User: The target is the sulfurtransferase complex subunit TusB, from unclassified Nitrospinota: MKILHILRDPNNKYAIEAITSHGIDNETELILMHDAVYLKISCAGVKTFACKNDVDTRGIKSAWETIDYDDIIKKVFESDLVTCW

The starting nanobody, numbered sequentially, is: QVQLVESGGGLVQAGGSLRLSCAASGRTFSIYLMAWFRQAPGKEREFVAAVFWDGDIYYADSVKGRFTISRDNAKNTVFLQMNSLKPEDTAVYYCAAVSADYLRSRGGNLKYWGQGTQVTVSS

Modelled complex:
């Protein structure tokens, strides 16, 4: 089961807690968008990406592999479950 | 559930224009994203344009400057205005939506697809 989380608010502690909680036996991915691209905290067992446009427009060096919008949209439509925060 | 109905496809000469519509019905208050995809014969389905609930818009490079996506939130309808059409734009165009209903997603599908509308651009 492929699970995708999209996180846009770096201060949404509920979302961060939910993402890091129980789902280890699933393929779980996280895409950081908007100001969440500033996050430095790793979620164990969750493959994490950052939106390339959000990283580039903010002029930061991402701790995460960057992906463009085309790939983000593909991941959304390839996943079995999507949660947007 | 969300149901999507596309309309506006057809045959048009190169250089012409078409406007596609996709009306969403059902539990539409939870829609996070609406998008257009297209699939030409013998090719993989490809992204065309998307609009998020907060108004953010993204286009594939191949359609930037020619296509415009817009959304009427009151009617939960997304439009794709396609200008300067080329034979390479010939495809079945699919409307898609993603719901943000996390609690209802366990064991279910939060992604919705329309049945597609054919766009044919003659040279």
């Amino acid at each position: 089961m492929k699970i995708l989380h999209i996180l846009r608010d770096p201060n949404n502690k509920y979302a961060i807690e939910a993402i890091t909680s129980h789902g280890i036996d699933n393929e779980t991915e996280l895409i950081l968008m908007h100001d969440a691209v500033y996050l430095k905290i790793s979620c164990a067992g969750v493959k994490t990406f950052a939106c390339k446009n959000d990283v580039d427009t903010r002029g930061i060096k991402s701790a995460w592999e960057t992906i463009d919008y085309d790939d983000i949209i593909k991941k959304v439509f390839e996943s079995d479950l999507v949660t947007c925060w | 559930q969300v149901q999507l109905v596309e309309s506006g496809g057809g045959l048009v000469q190169a250089g012409g224009s078409l406007r596609l519509s996709c009306a969403a019905s059902g539990r539409t208050f939870s829609i996070y994203l609406m998008a257009w995809f297209r699939q030409a014969p013998g090719k993989e389905r490809e992204f065309v344009a998307a609009v998020f609930w907060d108004g953010d818009i993204y286009y594939a490079d191949s359609v930037k400057g020619r296509f415009t996506i817009s959304r009427d939130n009151a009617k939960n309808t997304v439009f794709l205005q396609m200008n300067s059409l080329k034979p390479e734009d010939t495809a079945v165009y699919y409307c898609a939506a993603v719901s943000a209903d996390y609690l209802r997603s366990r064991g279910g599908n939060l992604k919705y697809w329309g049945q597609g509308t054919q766009v044919t651009v003659s040279s």

Advisor: All structures and binding effects here are computed, not measured.

User: Should I prioritize swapping the binder's Y to L at position 32, A to D at 97 and N to F at 109?

Advisor: No particular reason; predicted binding is about unchanged, so the starting design stays. Y32 hydrogen-bonds to target R8 and touches C84, while leucine keeps only C84. As the pose shifts, F109 settles against target V82 and C84, with a backbone bond to V82, perhaps offsetting that loss. Position 97 stays out of contact.

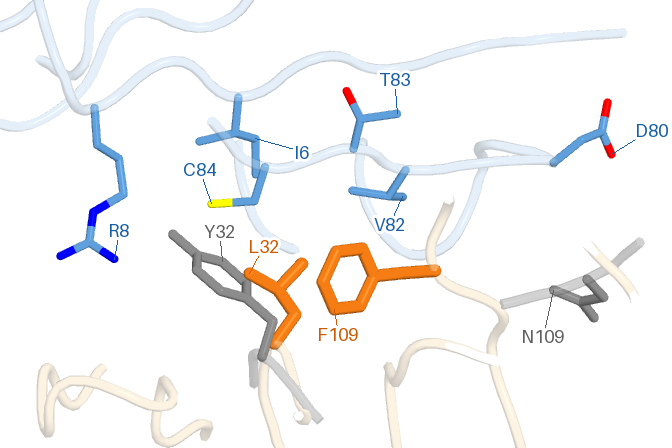
Y to L at 32 and N to F at 109 near target R8, V82 and C84, with old side chains gray, new ones orange and target residues blue. Throughout, dashed lines are the polar contacts of just the one model drawn; a bond that most other predictions lack is treated as absent in the text.

User: Assess whether Y to V at position 58 with R to W at 106 damages binding.

Advisor: It doesn't; predicted binding is roughly stable, and neither swap is kept. V58 retains target Y69 and adds D70. Where R106 has no steady partner, the broad tryptophan ring lies against target Y14, A18, H22 and W85. However, binder D54 loses its salt bridge to target R8, and the added contacts bring no net gain.

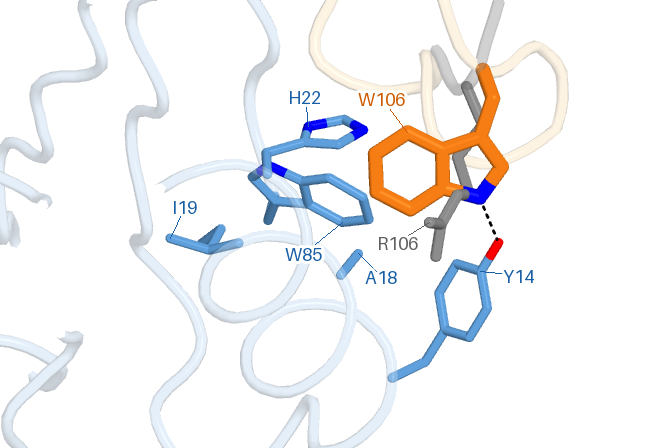
R to W at 106 near target Y14, A18, H22 and W85, with the old binder overlaid on the new pose.

User: Is the variant with Y to D at position 58 and Y to P at 102 predicted to bind more strongly?

Advisor: Yes, it appears to, and it becomes the best design so far. In CDR2, D58 still touches target Y69 and adds a hydrogen bond to the backbone of D70, despite their like charges. In CDR3, P102 gives up the tyrosine's contacts with target T83 and W85. Binder A50 gains target I73, while D54 loses R8. The new bond may help, but neither swap is tested alone.

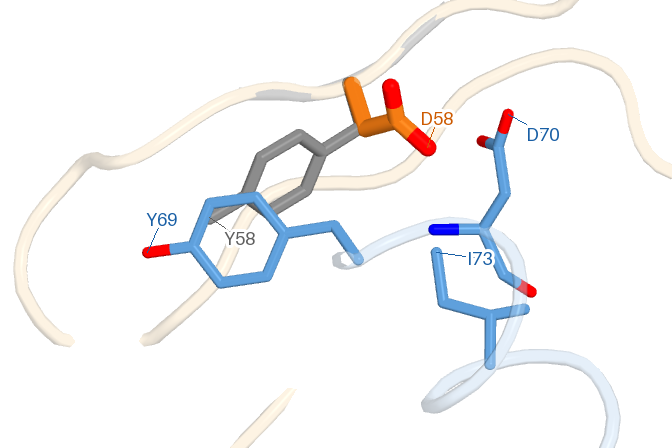
Y to D at 58 near target Y69, D70 and I73, with the old binder overlaid on the new pose.

User: In the next round, should I prioritize Y to I at position 32 with A to Y at 50?

Advisor: No, deprioritize it; predicted binding falls sharply, and no reliable pose emerges. In the best design so far, Y32 has no steady contact, but the small A50 sits against target I73. A tyrosine may simply not fit there.

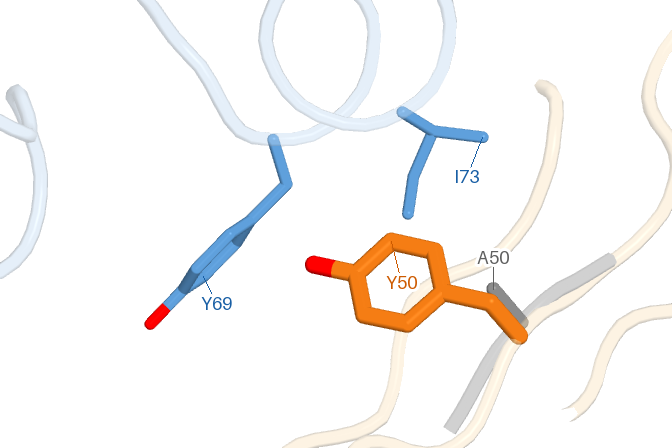
A to Y at 50 near target Y69 and I73.

User: Assess whether Y to I at position 32 with D to L at 101 damages binding.

Advisor: It does; predicted binding suffers. I32 reaches target C84, and position 101 trades a faint touch on C84 for a backbone bond to V82 as the pose shifts. These contacts don't explain the decline. Still, I32 can adopt a pose here, which casts suspicion on Y50 in the previous round.

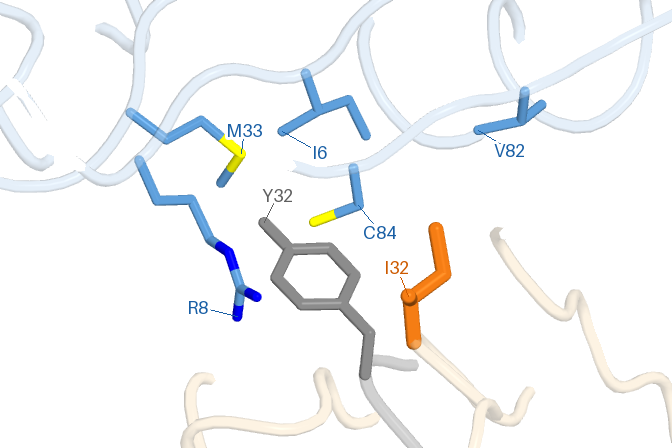
Y to I at 32 near target I6, R8, M33 and C84.

User: Is the variant with W to D at position 53, D to L at 58 and V to I at 98 predicted to bind more strongly?

Advisor: No, it appears to bind far more weakly, with no trustworthy placement. Beforehand, W53 only grazes target R8, and V98 grazes V76, F77 and V82. Leucine cannot make D58's side-chain bond to target D70, a possible cause, though any of the swaps could contribute.

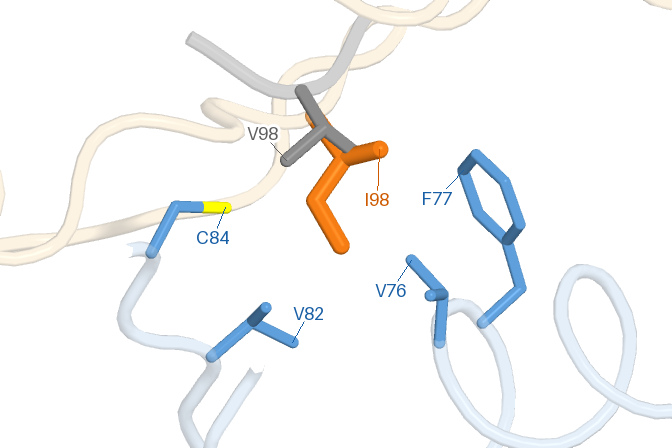
V to I at 98 near target V76, F77 and V82, with the variant overlaid on the earlier pose.

User: Should I prioritize D to A at position 58, R to L at 106 and L to I at 110?

Advisor: No; predicted binding falls. A58 keeps target Y69 but loses the bond to D70. R106, which now hydrogen-bonds to target Y14, becomes a leucine that merely brushes T83 and W85. Position 110 loses its faint contacts with target V82 through C84. The missing hydrogen bonds plausibly matter.

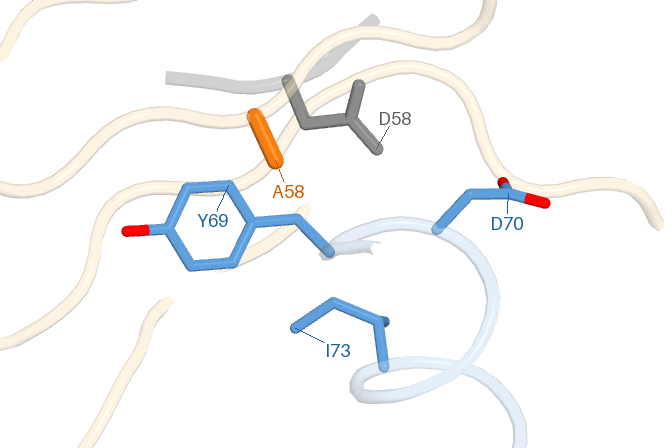
D to A at 58 near target Y69, D70 and I73.

User: Assess whether Y to F at position 32, W to D at 53 and Y to H at 59 damage binding.

Advisor: They don't; predicted binding improves, making this the best design so far. Unlike the disengaged tyrosine, F32 nestles among target I6, R8, M33 and C84, a largely nonpolar patch that should suit a ring without a hydroxyl. D53 turns a faint contact with target R8 into a salt bridge. Either could help, while position 59 still just skims target D70.

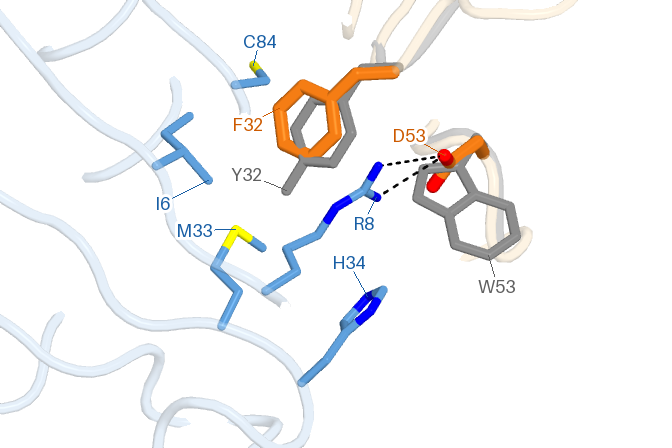
Y to F at 32 and W to D at 53 near target I6, R8, M33 and C84.

User: Is the variant with L to Y at position 33 and D to N at 53 predicted to bind more strongly?

Advisor: No, it appears to bind much more weakly. Y33 touches target F77 as leucine does, but neutral N53 in the binder loses the salt bridge to R8. The pose shifts, and F32 leaves target I6, R8 and C84. Either the lost charge or the bulkier residue at 33 might dislodge it.

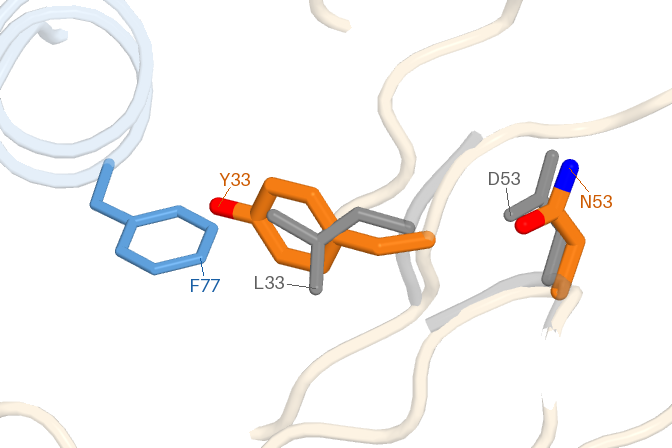
L to Y at 33 and D to N at 53 with target F77, the old binder overlaid on the new pose.

User: Should I prioritize S to R at position 105, G to E at 108 and N to R at 109?

Advisor: No; predicted binding drops steeply, and the pose is uncertain. Before the swaps, G108 makes a backbone bond to target T83, while S105 and N109 lightly touch Y14 and V82. Long, charged side chains may be hard to accommodate where CDR3 runs along this target strand.

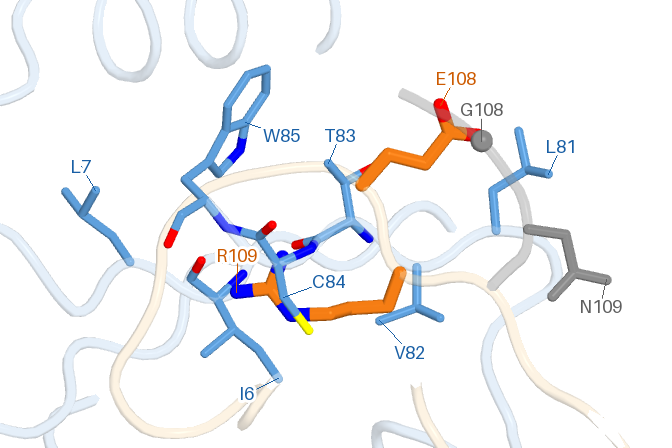
G to E at 108 and N to R at 109 near target V82, T83 and C84, with the variant overlaid on the earlier pose.

User: Assess whether I to S at position 57, D to F at 58 and A to K at 100 damage binding.

Advisor: They do; predicted binding suffers badly. F58 meets target M33 and Y69 but gives up I73 and the bond to D70. Positions 57 and 100 lose light contacts with target Y69 and C84. The pose shifts and F32 leaves target I6 and R8, so the new ring may be displacing its neighbors.

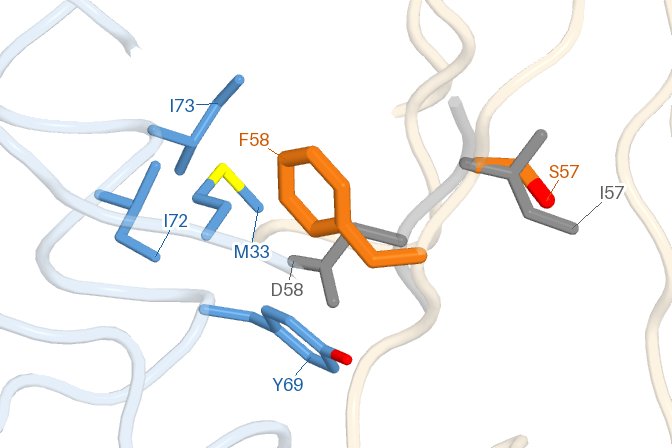
D to F at 58 and I to S at 57 near target M33, Y69 and I73, with the old binder overlaid on the new pose.

User: Is the variant with G to N at position 108, N to K at 109 and K to F at 111 predicted to bind more strongly?

Advisor: No, it appears to bind more weakly. K111 hydrogen-bonds to the backbone of target V76 and S79 and rests against F77, whereas F111 offers only nonpolar contact with V76 and V82. N108 loses the backbone bond to target T83, and K109 has no steady partner. Those lost bonds are a likely cost.

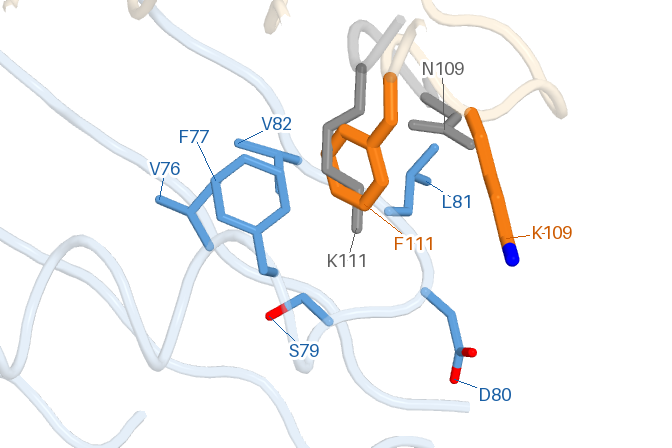
K to F at 111 and N to K at 109 near target V76, F77, S79 and V82.

User: Should I prioritize H to Y at position 59, S to A at 99 and G to L at 108?

Advisor: Yes; predicted binding rises, and this becomes the best design so far. The swapped residues do little directly: Y59 skims target D70, A99 loses a faint touch on C84, and L108 brushes L81 through T83 without glycine's bond to T83. However, binder G107 gains a backbone bond to target C84, and N109 now leans on C84, suggesting a better-seated loop.

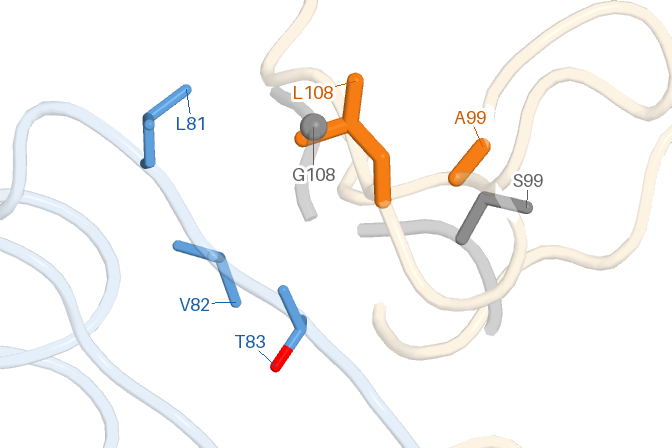
G to L at 108 and S to A at 99 with target L81, V82 and T83.

User: Assess whether A to L at position 50, G to A at 107 and K to R at 111 damage binding.

Advisor: They do; predicted binding suffers severely, with no dependable pose. Each swap enlarges a contacting residue: A50 against target I73, G107 bonded to C84, and K111 bonded to the backbone of V76, F77 and S79. Crowding is plausible, but its source is unclear.

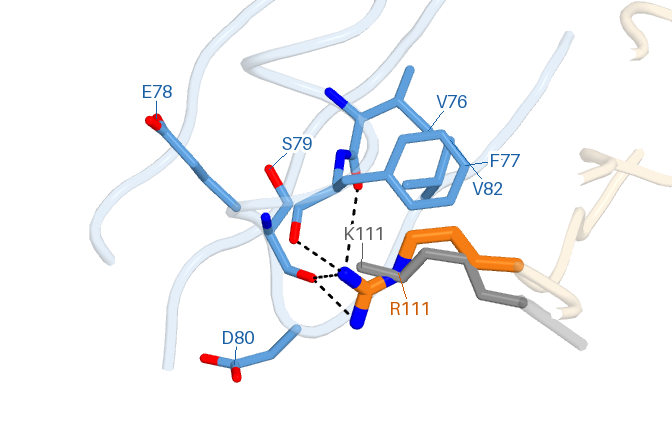
K to R at 111 near target V76, F77 and S79.

User: Is the variant with F to Y at position 32 and L to G at 108 predicted to bind more strongly?

Advisor: No, it appears to bind far more weakly, although both positions keep their contacts: 32 with target I6, R8 and C84, and 108 faintly with L81 through T83. Binder G107 loses its backbone bond to C84, while N109 gains a hydrogen bond there. A more flexible loop or a poorly accommodated hydroxyl could be responsible, but the contacts hardly explain so large a drop.

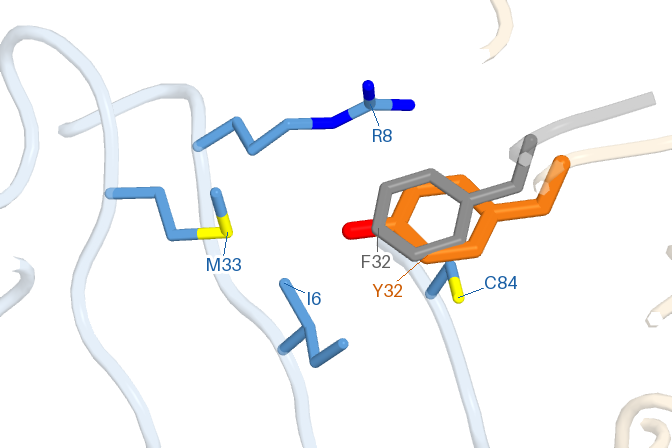
F to Y at 32 near target I6, R8, M33 and C84.

User: Should I prioritize D to W at position 53 with I to T at 57?

Advisor: Yes; predicted binding rises, giving a new best design so far. W53 replaces the salt bridge by lying against target R8 and H34, as an aromatic ring can, so the charge is evidently dispensable. T57 grazes target Y69 just as isoleucine does. Binder F32 regains target M33 and D56 bonds to target N53, while A50 and D54 lose I73 and H34, respectively.

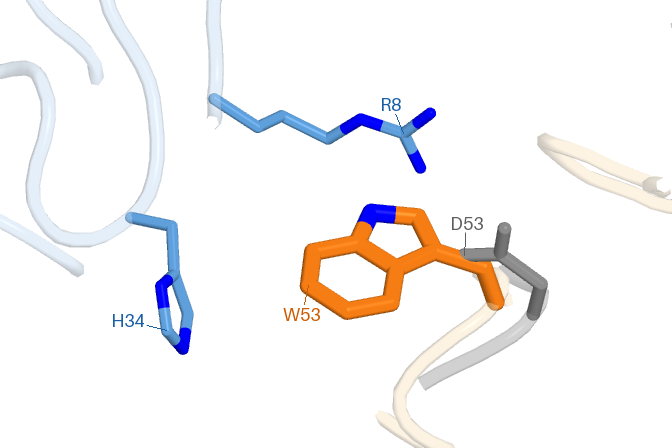
D to W at 53 near target R8 and H34.

User: Assess whether F to V at position 52, G to A at 107 and K to Y at 111 damage binding.

Advisor: They do; predicted binding falls heavily, and no convincing pose forms. The swaps remove the F52 ring from target M33, Y69 and I73, add a methyl where G107 meets C84, and take away the lysine amine that bonds to the target backbone. Any of these could be responsible.

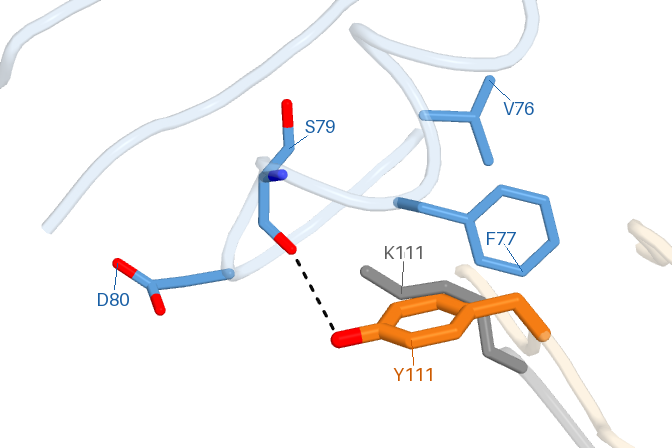
K to Y at 111 near target V76, F77 and S79.

User: Which design is best overall, and what does this target want?

Advisor: The best carries Y to F at 32, I to T at 57, Y to D at 58, S to A at 99, Y to P at 102 and G to L at 108. It is predicted to bind far better than the start, with a confidently modelled interface: QVQLVESGGGLVQAGGSLRLSCAASGRTFSIFLMAWFRQAPGKEREFVAAVFWDGDTDYADSVKGRFTISRDNAKNTVFLQMNSLKPEDTAVYYCAAVAADPLRSRGLNLKYWGQGTQVTVSS

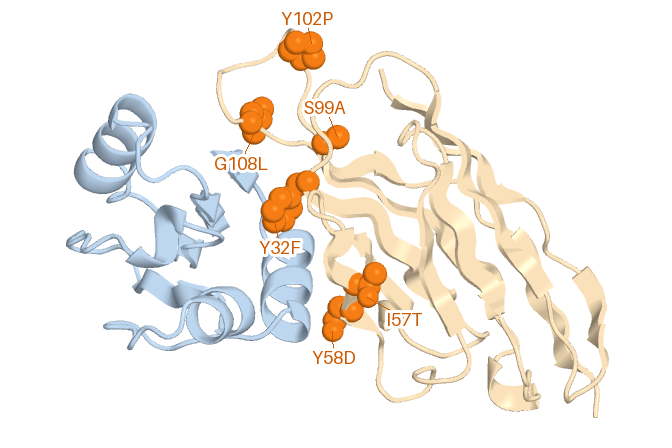
The final complex, with the target pale blue, the binder pale orange and side chains that differ from the start as orange spheres.

The predictions favor nonpolar coverage of the target's helical I73, V76 and F77, supplied by binder L33, F37, F47, F52, A96, V98 and W113. They favor phenylalanine at 32 against target I6, R8, M33 and C84, and tryptophan at 53 beside R8 and H34, where aspartate also serves.

Among polar contacts, they favor binder D56 bonding to target N53 and Y69, D58 to the backbone of D70, and K111 to the backbone of V76, F77 and S79. In CDR3, they favor R106 against target Y14 and W85, with G107 and N109 pairing backbones with C84 and V82, and leucine between them.

Since the swaps come in groups, the cautions are inferences: avoid enlarging binder positions 50 or 107, replacing D58 or K111, or putting long charged side chains at 108 and 109.